# Edits to a nanobody against a Dyella VOC family protein

The target is a VOC family protein, or possibly one domain of it, from an unclassified Dyella.

Target sequence: MDVTAYLMFDGRCEEAFQFYERCLGGKIQRLVRYSDMPDCPPEMKQAVGDRIAHVNLKVDGCMLMGSDSGDPQKYPHEGYKGFSVCINSQDVDQAEKVFQALSEQATTITMPLSKTSWSERFGMLVDRYGVEWMVNVDMRG

Starting nanobody: QVQLQESGGGLVQAGGSLRLSCAASGSISYFNLVGWYRQAPGKQREFVAISLGDETWYAGSVKGRFTISRDNAKNTVYLQMNSLEPEDTAVYYCNVFIMGESYWGQGTQVTVSA

This is the structural model for those sequences.
């Protein structure tokens, strides 16, 4: 059984996942557009454009998934509320590189990556697409 | 894995109406693309109606006569077919596009007699 986040975007899903591929060092394994639907009519193809129906990004045996919503009017760009995507690493250098990469043009650096009383490194940010992230390295045991 | 089961087909006289239903075994969200397709004997499968969010698209031959709708709480997609013509005779298939995968039902026969 696997649990993963499914991230919804307003037309920027492909751009966001290409960014995450670079930041996290993973591999986009599958990218499907709405226009890839069987027998997609020309007027639908024009209306949906390049919007992503599904994408997955494989990172170190884990997976992140997402799509563009079919209705950007119902999903305004206010960001995600009430949850974060948490990156857990055992490698401080990796965590620092990932946090720095995700911080590029970030909306907010909620908590800069630093050592705490309970974590070897912990940081929080809202990235340029409005996704909330936590980066964590557990203390050595 | 999503399994789809169409129902509501049958024999009807020209000018009549039928409502097709497609029950899905898994959840269908507002953001999943759903559609109806049909295949007449000796012809290629063709699109009939597609729905994504609040947007719908219809084949020119059925526009104004057919209406796609869905009840996501019941995981069901509908096709209301009015003013049926003999040319509408075909096996009708439901399609749902979930997480980049296209799922098809087994089809339901619609036969419109003159």
């Amino acid at each position: 059984m696997d649990v993963t986040a499914y991230l919804m975007f307003d037309g920027r899903c492909e751009e966001a996942f290409q960014f995450y591929e670079r930041c996290l060092g993973g591999k986009i394994q599958r990218l499907v557009r709405y226009s890839d639907m069987p027998d997609c009519p020309p007027e639908m193809k024009q209306a949906v454009g390049d919007r992503i129906a599904h994408v997955n990004l494989k990172v170190d045996g884990c997976m992140l998934m997402g799509s563009d919503s079919g209705d950007p009017q119902k999903y305004p760009h206010e960001g995600y509320k009430g949850f974060s995507v948490c990156i857990n690493s055992q490698d401080v250098d990796q965590a620092e590189k990932v946090f720095q990469a995700l911080s590029e043009q970030a909306t907010t650096i909620t908590m800069p990556l630093s050592k705490t009383s309970w974590s070897e490194r912990f940081g929080m940010l809202v990235d340029r697409y409005g996704v909330e992230w936590m980066v964590n390295v557990d203390m050595r045991g | 894995q999503v399994q789809l089961q169409e129902s509501g087909g049958g024999l009807v006289q020209a000018g009549g109406s039928l409502r097709l239903s497609c029950a899905a075994s898994g959840s269908i969200s507002y953001f999943n693309l759903v559609g109806w397709y049909r295949q007449a004997p000796g012809k290629q499968r063709e699109f009939v109606a597609i729905s994504l969010g609040d947007e719908t698209w219809y084949a020119g031959s059925v526009k104004g006569r057919f209406t796609i709708s869905r009840d996501n709480a019941k995981n069901t997609v509908y096709l209301q077919m009015n003013s049926l013509e003999p040319e509408d005779t075909a096996v009708y298939y439901c399609n749902v596009f979930i997480m980049g995968e296209s799922y098809w039902g087994q089809g339901t026969q619609v036969t419109v007699s003159a």

The target's site combines strand residues (including Tyr6, Arg30 and His54), helical residues (including Tyr34 and Met44), and loops around Met37 and Asp71. Numbering is sequential along each chain, with no antibody scheme, and every edit is in the binder. All structures and binding effects here are computed, not measured.

1. Is the mutant with Met99 to Leu and Ser102 to Ile, both in CDR3, expected to keep, gain or lose binding? Result: likely to gain binding, so it becomes the running best. Leu99 stays against the target's Tyr6 and His54 but gives up Met65 and a backbone hydrogen bond to Arg30. Where serine only grazed the target's Pro38, Ile102 rests on both Pro38 and Met37. Covering that nonpolar patch may help, though neither edit is tested alone.

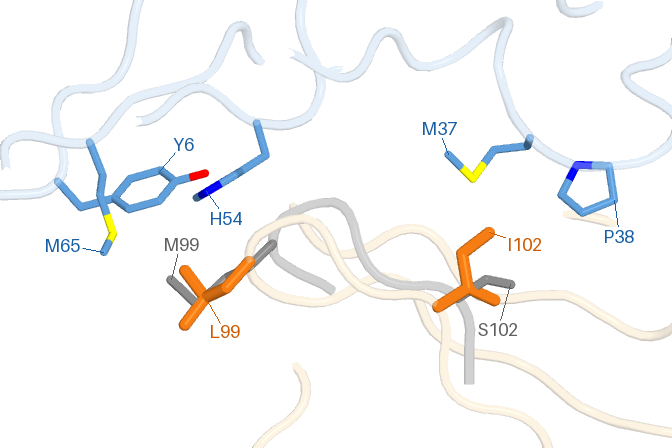
Met99 to Leu and Ser102 to Ile near the target's Tyr6, Met37, Pro38 and His54, with old side chains gray, new ones orange and target residues blue. Throughout, dashed lines are the polar contacts of just the one model drawn; a bond that most other predictions lack is treated as absent in the text.

2. Would the binder bind better or worse after Glu55 to Met in CDR2? Result: better, by prediction, and the edit is carried forward. Glutamate had no steady contact, while methionine lies against the target's Asp71. Removing a negative charge near that aspartate plausibly helps too.

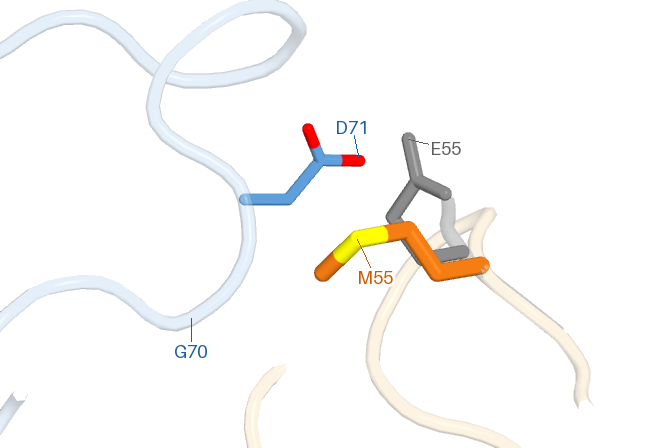
Glu55 to Met beside the target's Gly70 and Asp71.

3. Should the mutant with Asp54 to Tyr in CDR2 bind worse than the running best? Result: no, it is predicted to bind about the same, and Asp54 stays. Tyrosine keeps the backbone hydrogen bond to the target's Asp71 and replaces a salt bridge to Lys74 with a hydrogen bond. Relief from the like charge of Asp71 may offset the lost bridge.

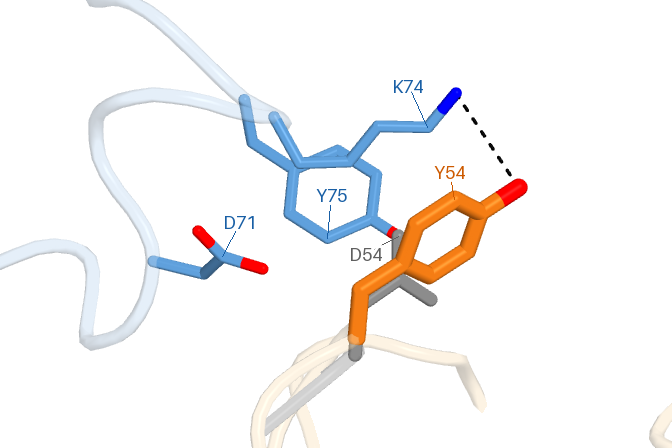
Asp54 to Tyr with the target's Asp71, Lys74 and Tyr75.

4. Does Asn95 to Ile in CDR3 reduce affinity? Result: no, predicted affinity seems steady, and the edit is set aside. Both side chains only brush the target's Met37, so a more hydrophobic one apparently has little to cover.

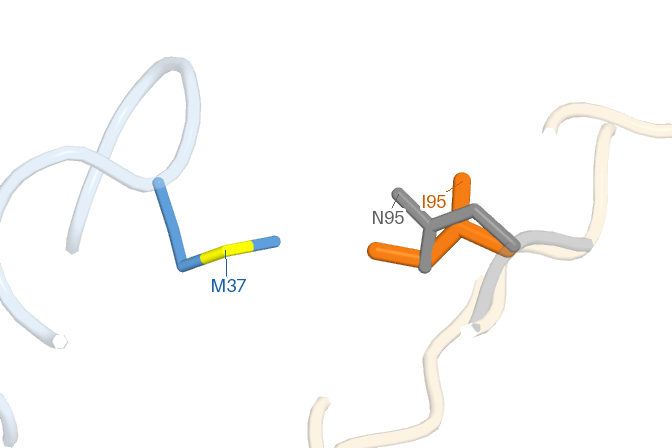
Asn95 to Ile near the target's Met37.

5. What is expected of Leu33 to Arg in CDR1: binding kept, gained or lost? Result: likely lost in part, so Leu33 stays. Leucine nestles among the target's Tyr34, Met37 and Met44. Arginine still touches Met37 and hydrogen-bonds to the backbone of Tyr34 and Asp36, but the binder's Phe97 and Ile102 both lose Met37. A long, charged side chain seems to disturb this nonpolar cluster.

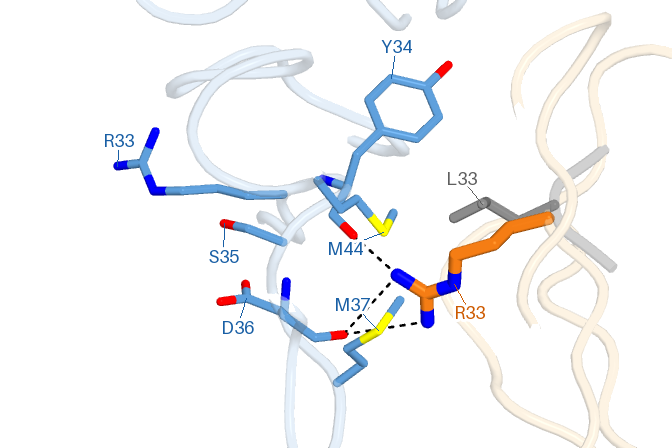
Leu33 to Arg among the target's Tyr34, Asp36, Met37 and Met44.

6. Would binding be better or worse after Phe31 to Ile and Asn32 to Gln in CDR1? Result: better in the model, making this the running best. Contact with the target's Tyr75 passes from Phe31 to Gln32, while Ile31, like the old Asn32, has no steady partner. Glutamine's extra reach may suit the spot, but the credit belongs to the pair.

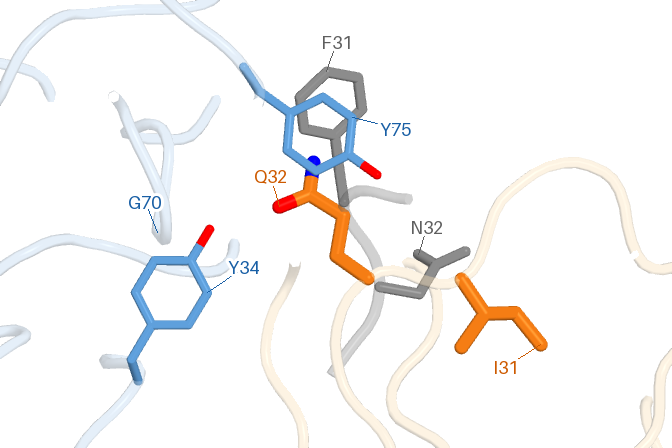
Phe31 to Ile and Asn32 to Gln near the target's Tyr34, Gly70 and Tyr75.

7. Should the mutant with Gln32 to Asn in CDR1 and Phe97 to Trp in CDR3 bind worse than the running best? Result: yes, it is predicted to bind worse and is dropped. The shorter Asn32 loses the target's Tyr75. Trp97 keeps the target's Val32, Met37 and Ala53 but trades His54 for Asp36, and the binder's Ile102 comes off Met37. Lost reach, extra bulk or both could be responsible.

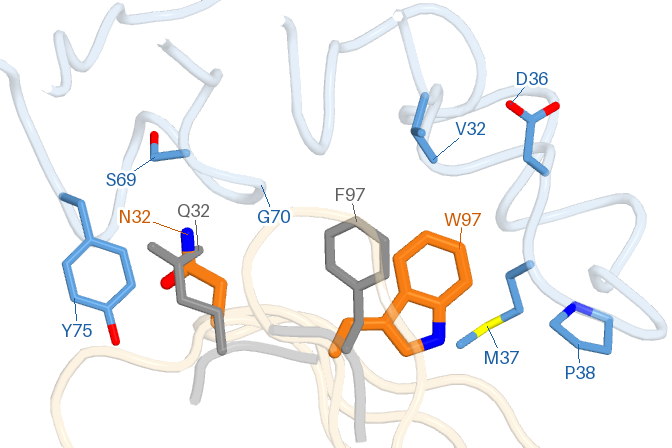
Gln32 to Asn and Phe97 to Trp with the target's Val32, Asp36, Met37 and Tyr75.

8. Do Val34 to Ala in CDR1 and Glu101 to Tyr in CDR3 reduce affinity? Result: no, computed affinity holds steady, and neither is kept. Position 34 has no lasting target contact either way. Tyr101 leans on the target's Arg30, where glutamate formed a salt bridge. The binder's Gln32 also exchanges the target's Tyr75 for hydrogen bonds to Tyr34 and the Ala53 backbone.

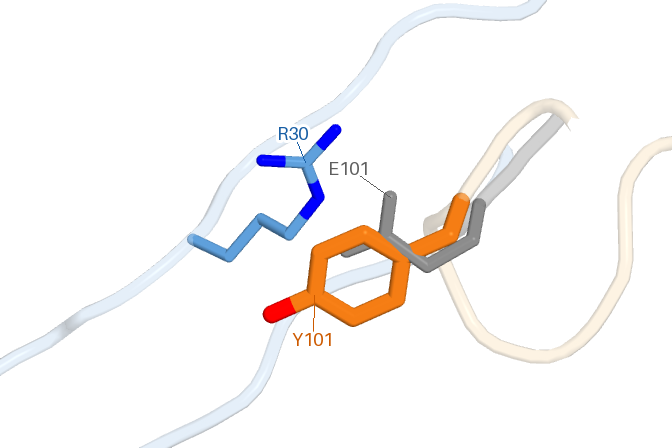
Glu101 to Tyr beside the target's Arg30.

9. Is the mutant with Thr56 to Ile in CDR2 and Glu101 to Tyr expected to keep, gain or lose binding? Result: likely to keep it, leaving the running best unchanged. Neither threonine nor isoleucine engages the target steadily, and Tyr101 again swaps the salt bridge for packing against the target's Arg30.

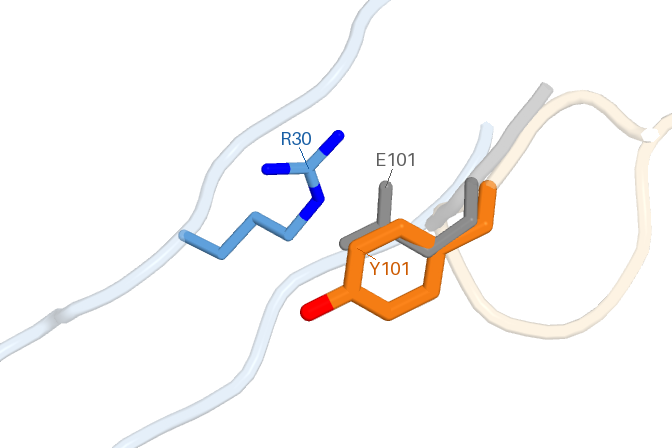
Glu101 to Tyr next to the target's Arg30.

10. Would the binder do better or worse with Tyr30 to Phe in CDR1 and Glu101 to Tyr? Result: neither, predicted binding is similar, and the pair is set aside. The binder's Tyr30 touched the target's Asp71 and Lys74 at the start but has no steady contact by now, so its hydroxyl seems dispensable. Tyr101 behaves as before.

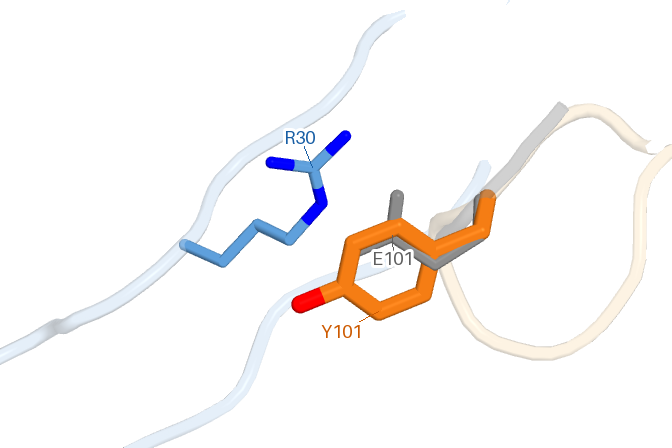
Glu101 to Tyr, drawn with the target's Arg30.

11. Should the mutant with Gln32 to Asn and Leu99 to Ala bind worse than the running best? Result: yes, worse by prediction, so it is dropped. Asn32 holds the target's Tyr75 this time, but Ala99 loses Tyr6 and scarcely reaches His54. The binder's Glu101 also loses its salt bridge. The uncovered aromatic rings are a plausible cause, though Asn32 may contribute.

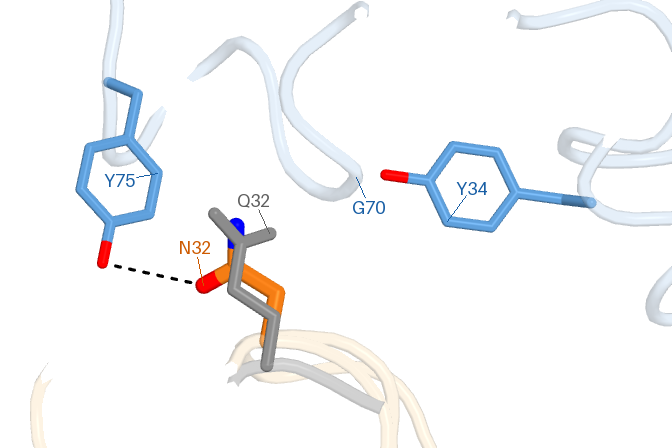
Gln32 to Asn near the target's Tyr34, Gly70 and Tyr75.

12. Does Leu33 to Asp reduce affinity? Result: yes, predicted affinity falls, and leucine stays. Aspartate loses the target's Tyr34 and only skims Met37 and Met44. Since both charges fare worse here, the position probably needs a nonpolar side chain.

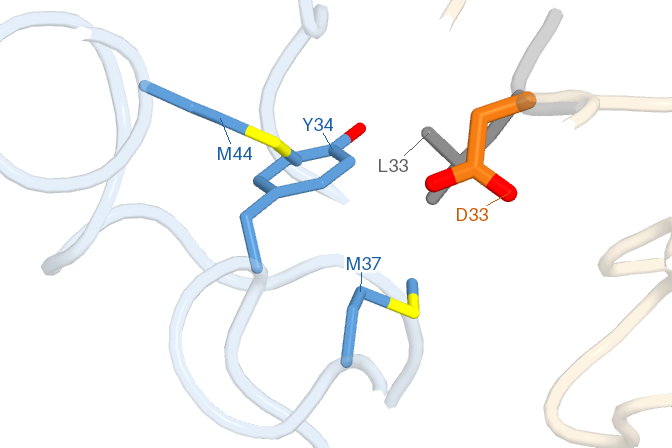
Leu33 to Asp among the target's Tyr34, Met37 and Met44.

13. Is Glu101 to Tyr alone expected to keep, gain or lose binding? Result: likely to keep it, and Glu101 remains. An aromatic ring can lie favorably against arginine, which may explain why packing with the target's Arg30 substitutes for the salt bridge.

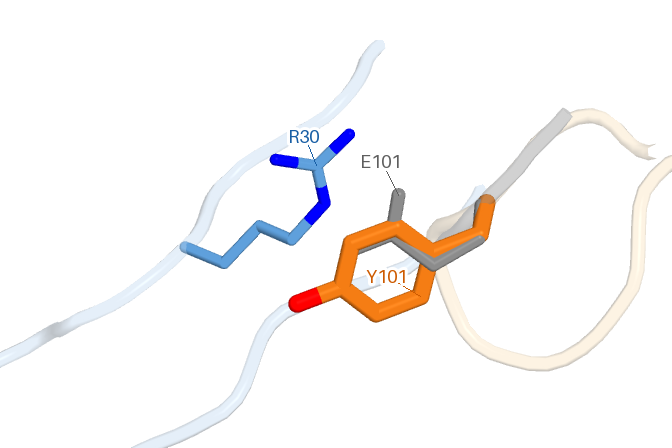
Glu101 to Tyr alongside the target's Arg30.

14. Would binding be better or worse after Leu52 to Val and Gly53 to Ile in CDR2? Result: far worse in the model, and both are discarded. Val52 keeps the target's Tyr34 but loses Gly70. Ile53 presses against Gly70 and Tyr75, while the binder's Gln32 loses Tyr75 and its Leu33 loses Tyr34. Bulk in place of glycine may crowd CDR1 or strain the loop, though the edits are not separated.

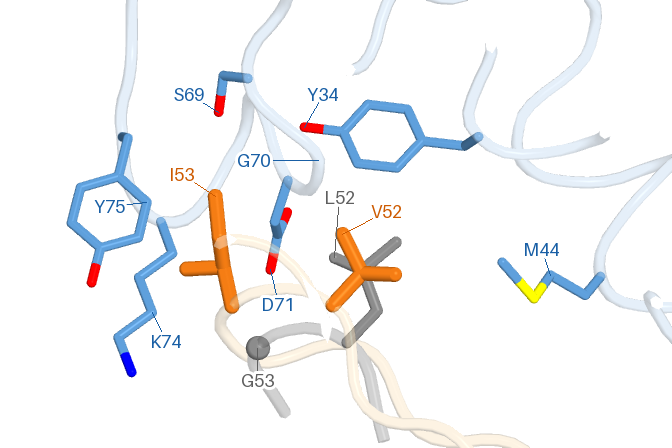
Leu52 to Val and Gly53 to Ile with the target's Tyr34, Gly70 and Tyr75.

15. Should the mutant with Asp54 to Asn in CDR2 and Gly100 to Lys in CDR3 bind worse than the running best? Result: yes, it is predicted to bind far worse and is dropped. Asn54 loses the salt bridge to the target's Lys74. Lys100 keeps the backbone hydrogen bond to the target's Arg30 and touches His54, but the binder's Glu101 loses its bridge to Arg30. Tyrosine could replace either bridge singly, so suspicion falls on a positive charge near Arg30, lost glycine flexibility, or losing both bridges together.

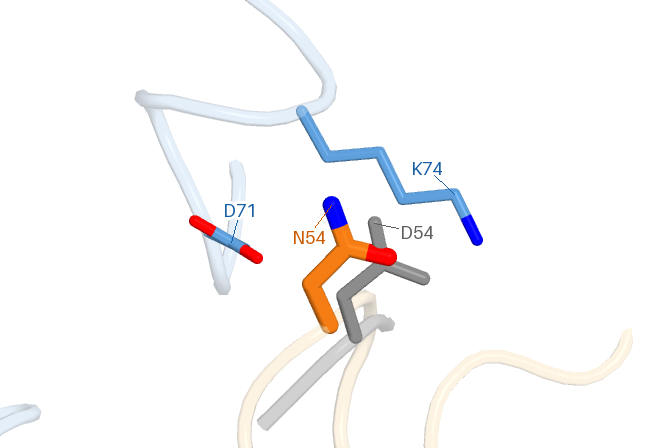
Asp54 to Asn with the target's Asp71 and Lys74.

The best design overall is mutant 6, carrying Phe31 to Ile, Asn32 to Gln, Glu55 to Met, Met99 to Leu and Ser102 to Ile. It is predicted to bind far better than the start, with moderate confidence in the modelled interface.

Final nanobody: QVQLQESGGGLVQAGGSLRLSCAASGSISYIQLVGWYRQAPGKQREFVAISLGDMTWYAGSVKGRFTISRDNAKNTVYLQMNSLEPEDTAVYYCNVFILGEIYWGQGTQVTVSA

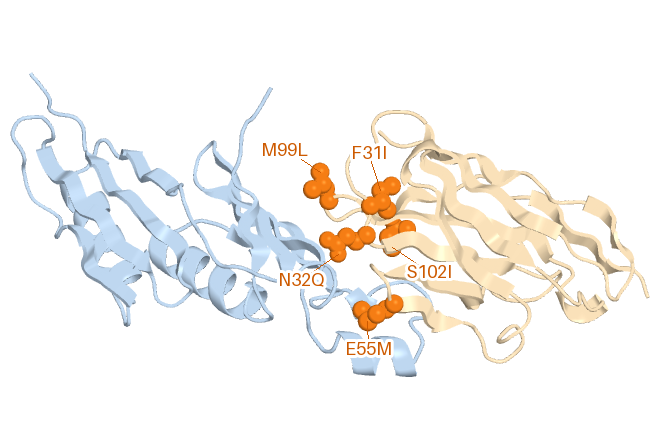
The final complex, with the target pale blue, the binder pale orange and side chains that differ from the start as orange spheres.

Against this target, the predictions favor nonpolar side chains around its Tyr34, Met37 and Pro38, supplied by the binder's Leu33, Phe97 and Ile102, with Leu99 covering the target's Tyr6 and His54. The binder's Phe47, Ile50 and Trp57, never edited, cover the target's Pro41 and Met44. At the target's Asp71 loop, the predictions favor Met over Glu at binder position 55, and Gln32, paired with Ile31, against Tyr75. Binder positions 54 and 101 each accept an acid or a tyrosine facing the target's Lys74 and Arg30, respectively. They disfavor charge at binder position 33 and, less certainly because the edits came in pairs, shortening binder residues 32, 52 or 99, enlarging Phe97, or replacing Gly53 or Gly100 with a large side chain.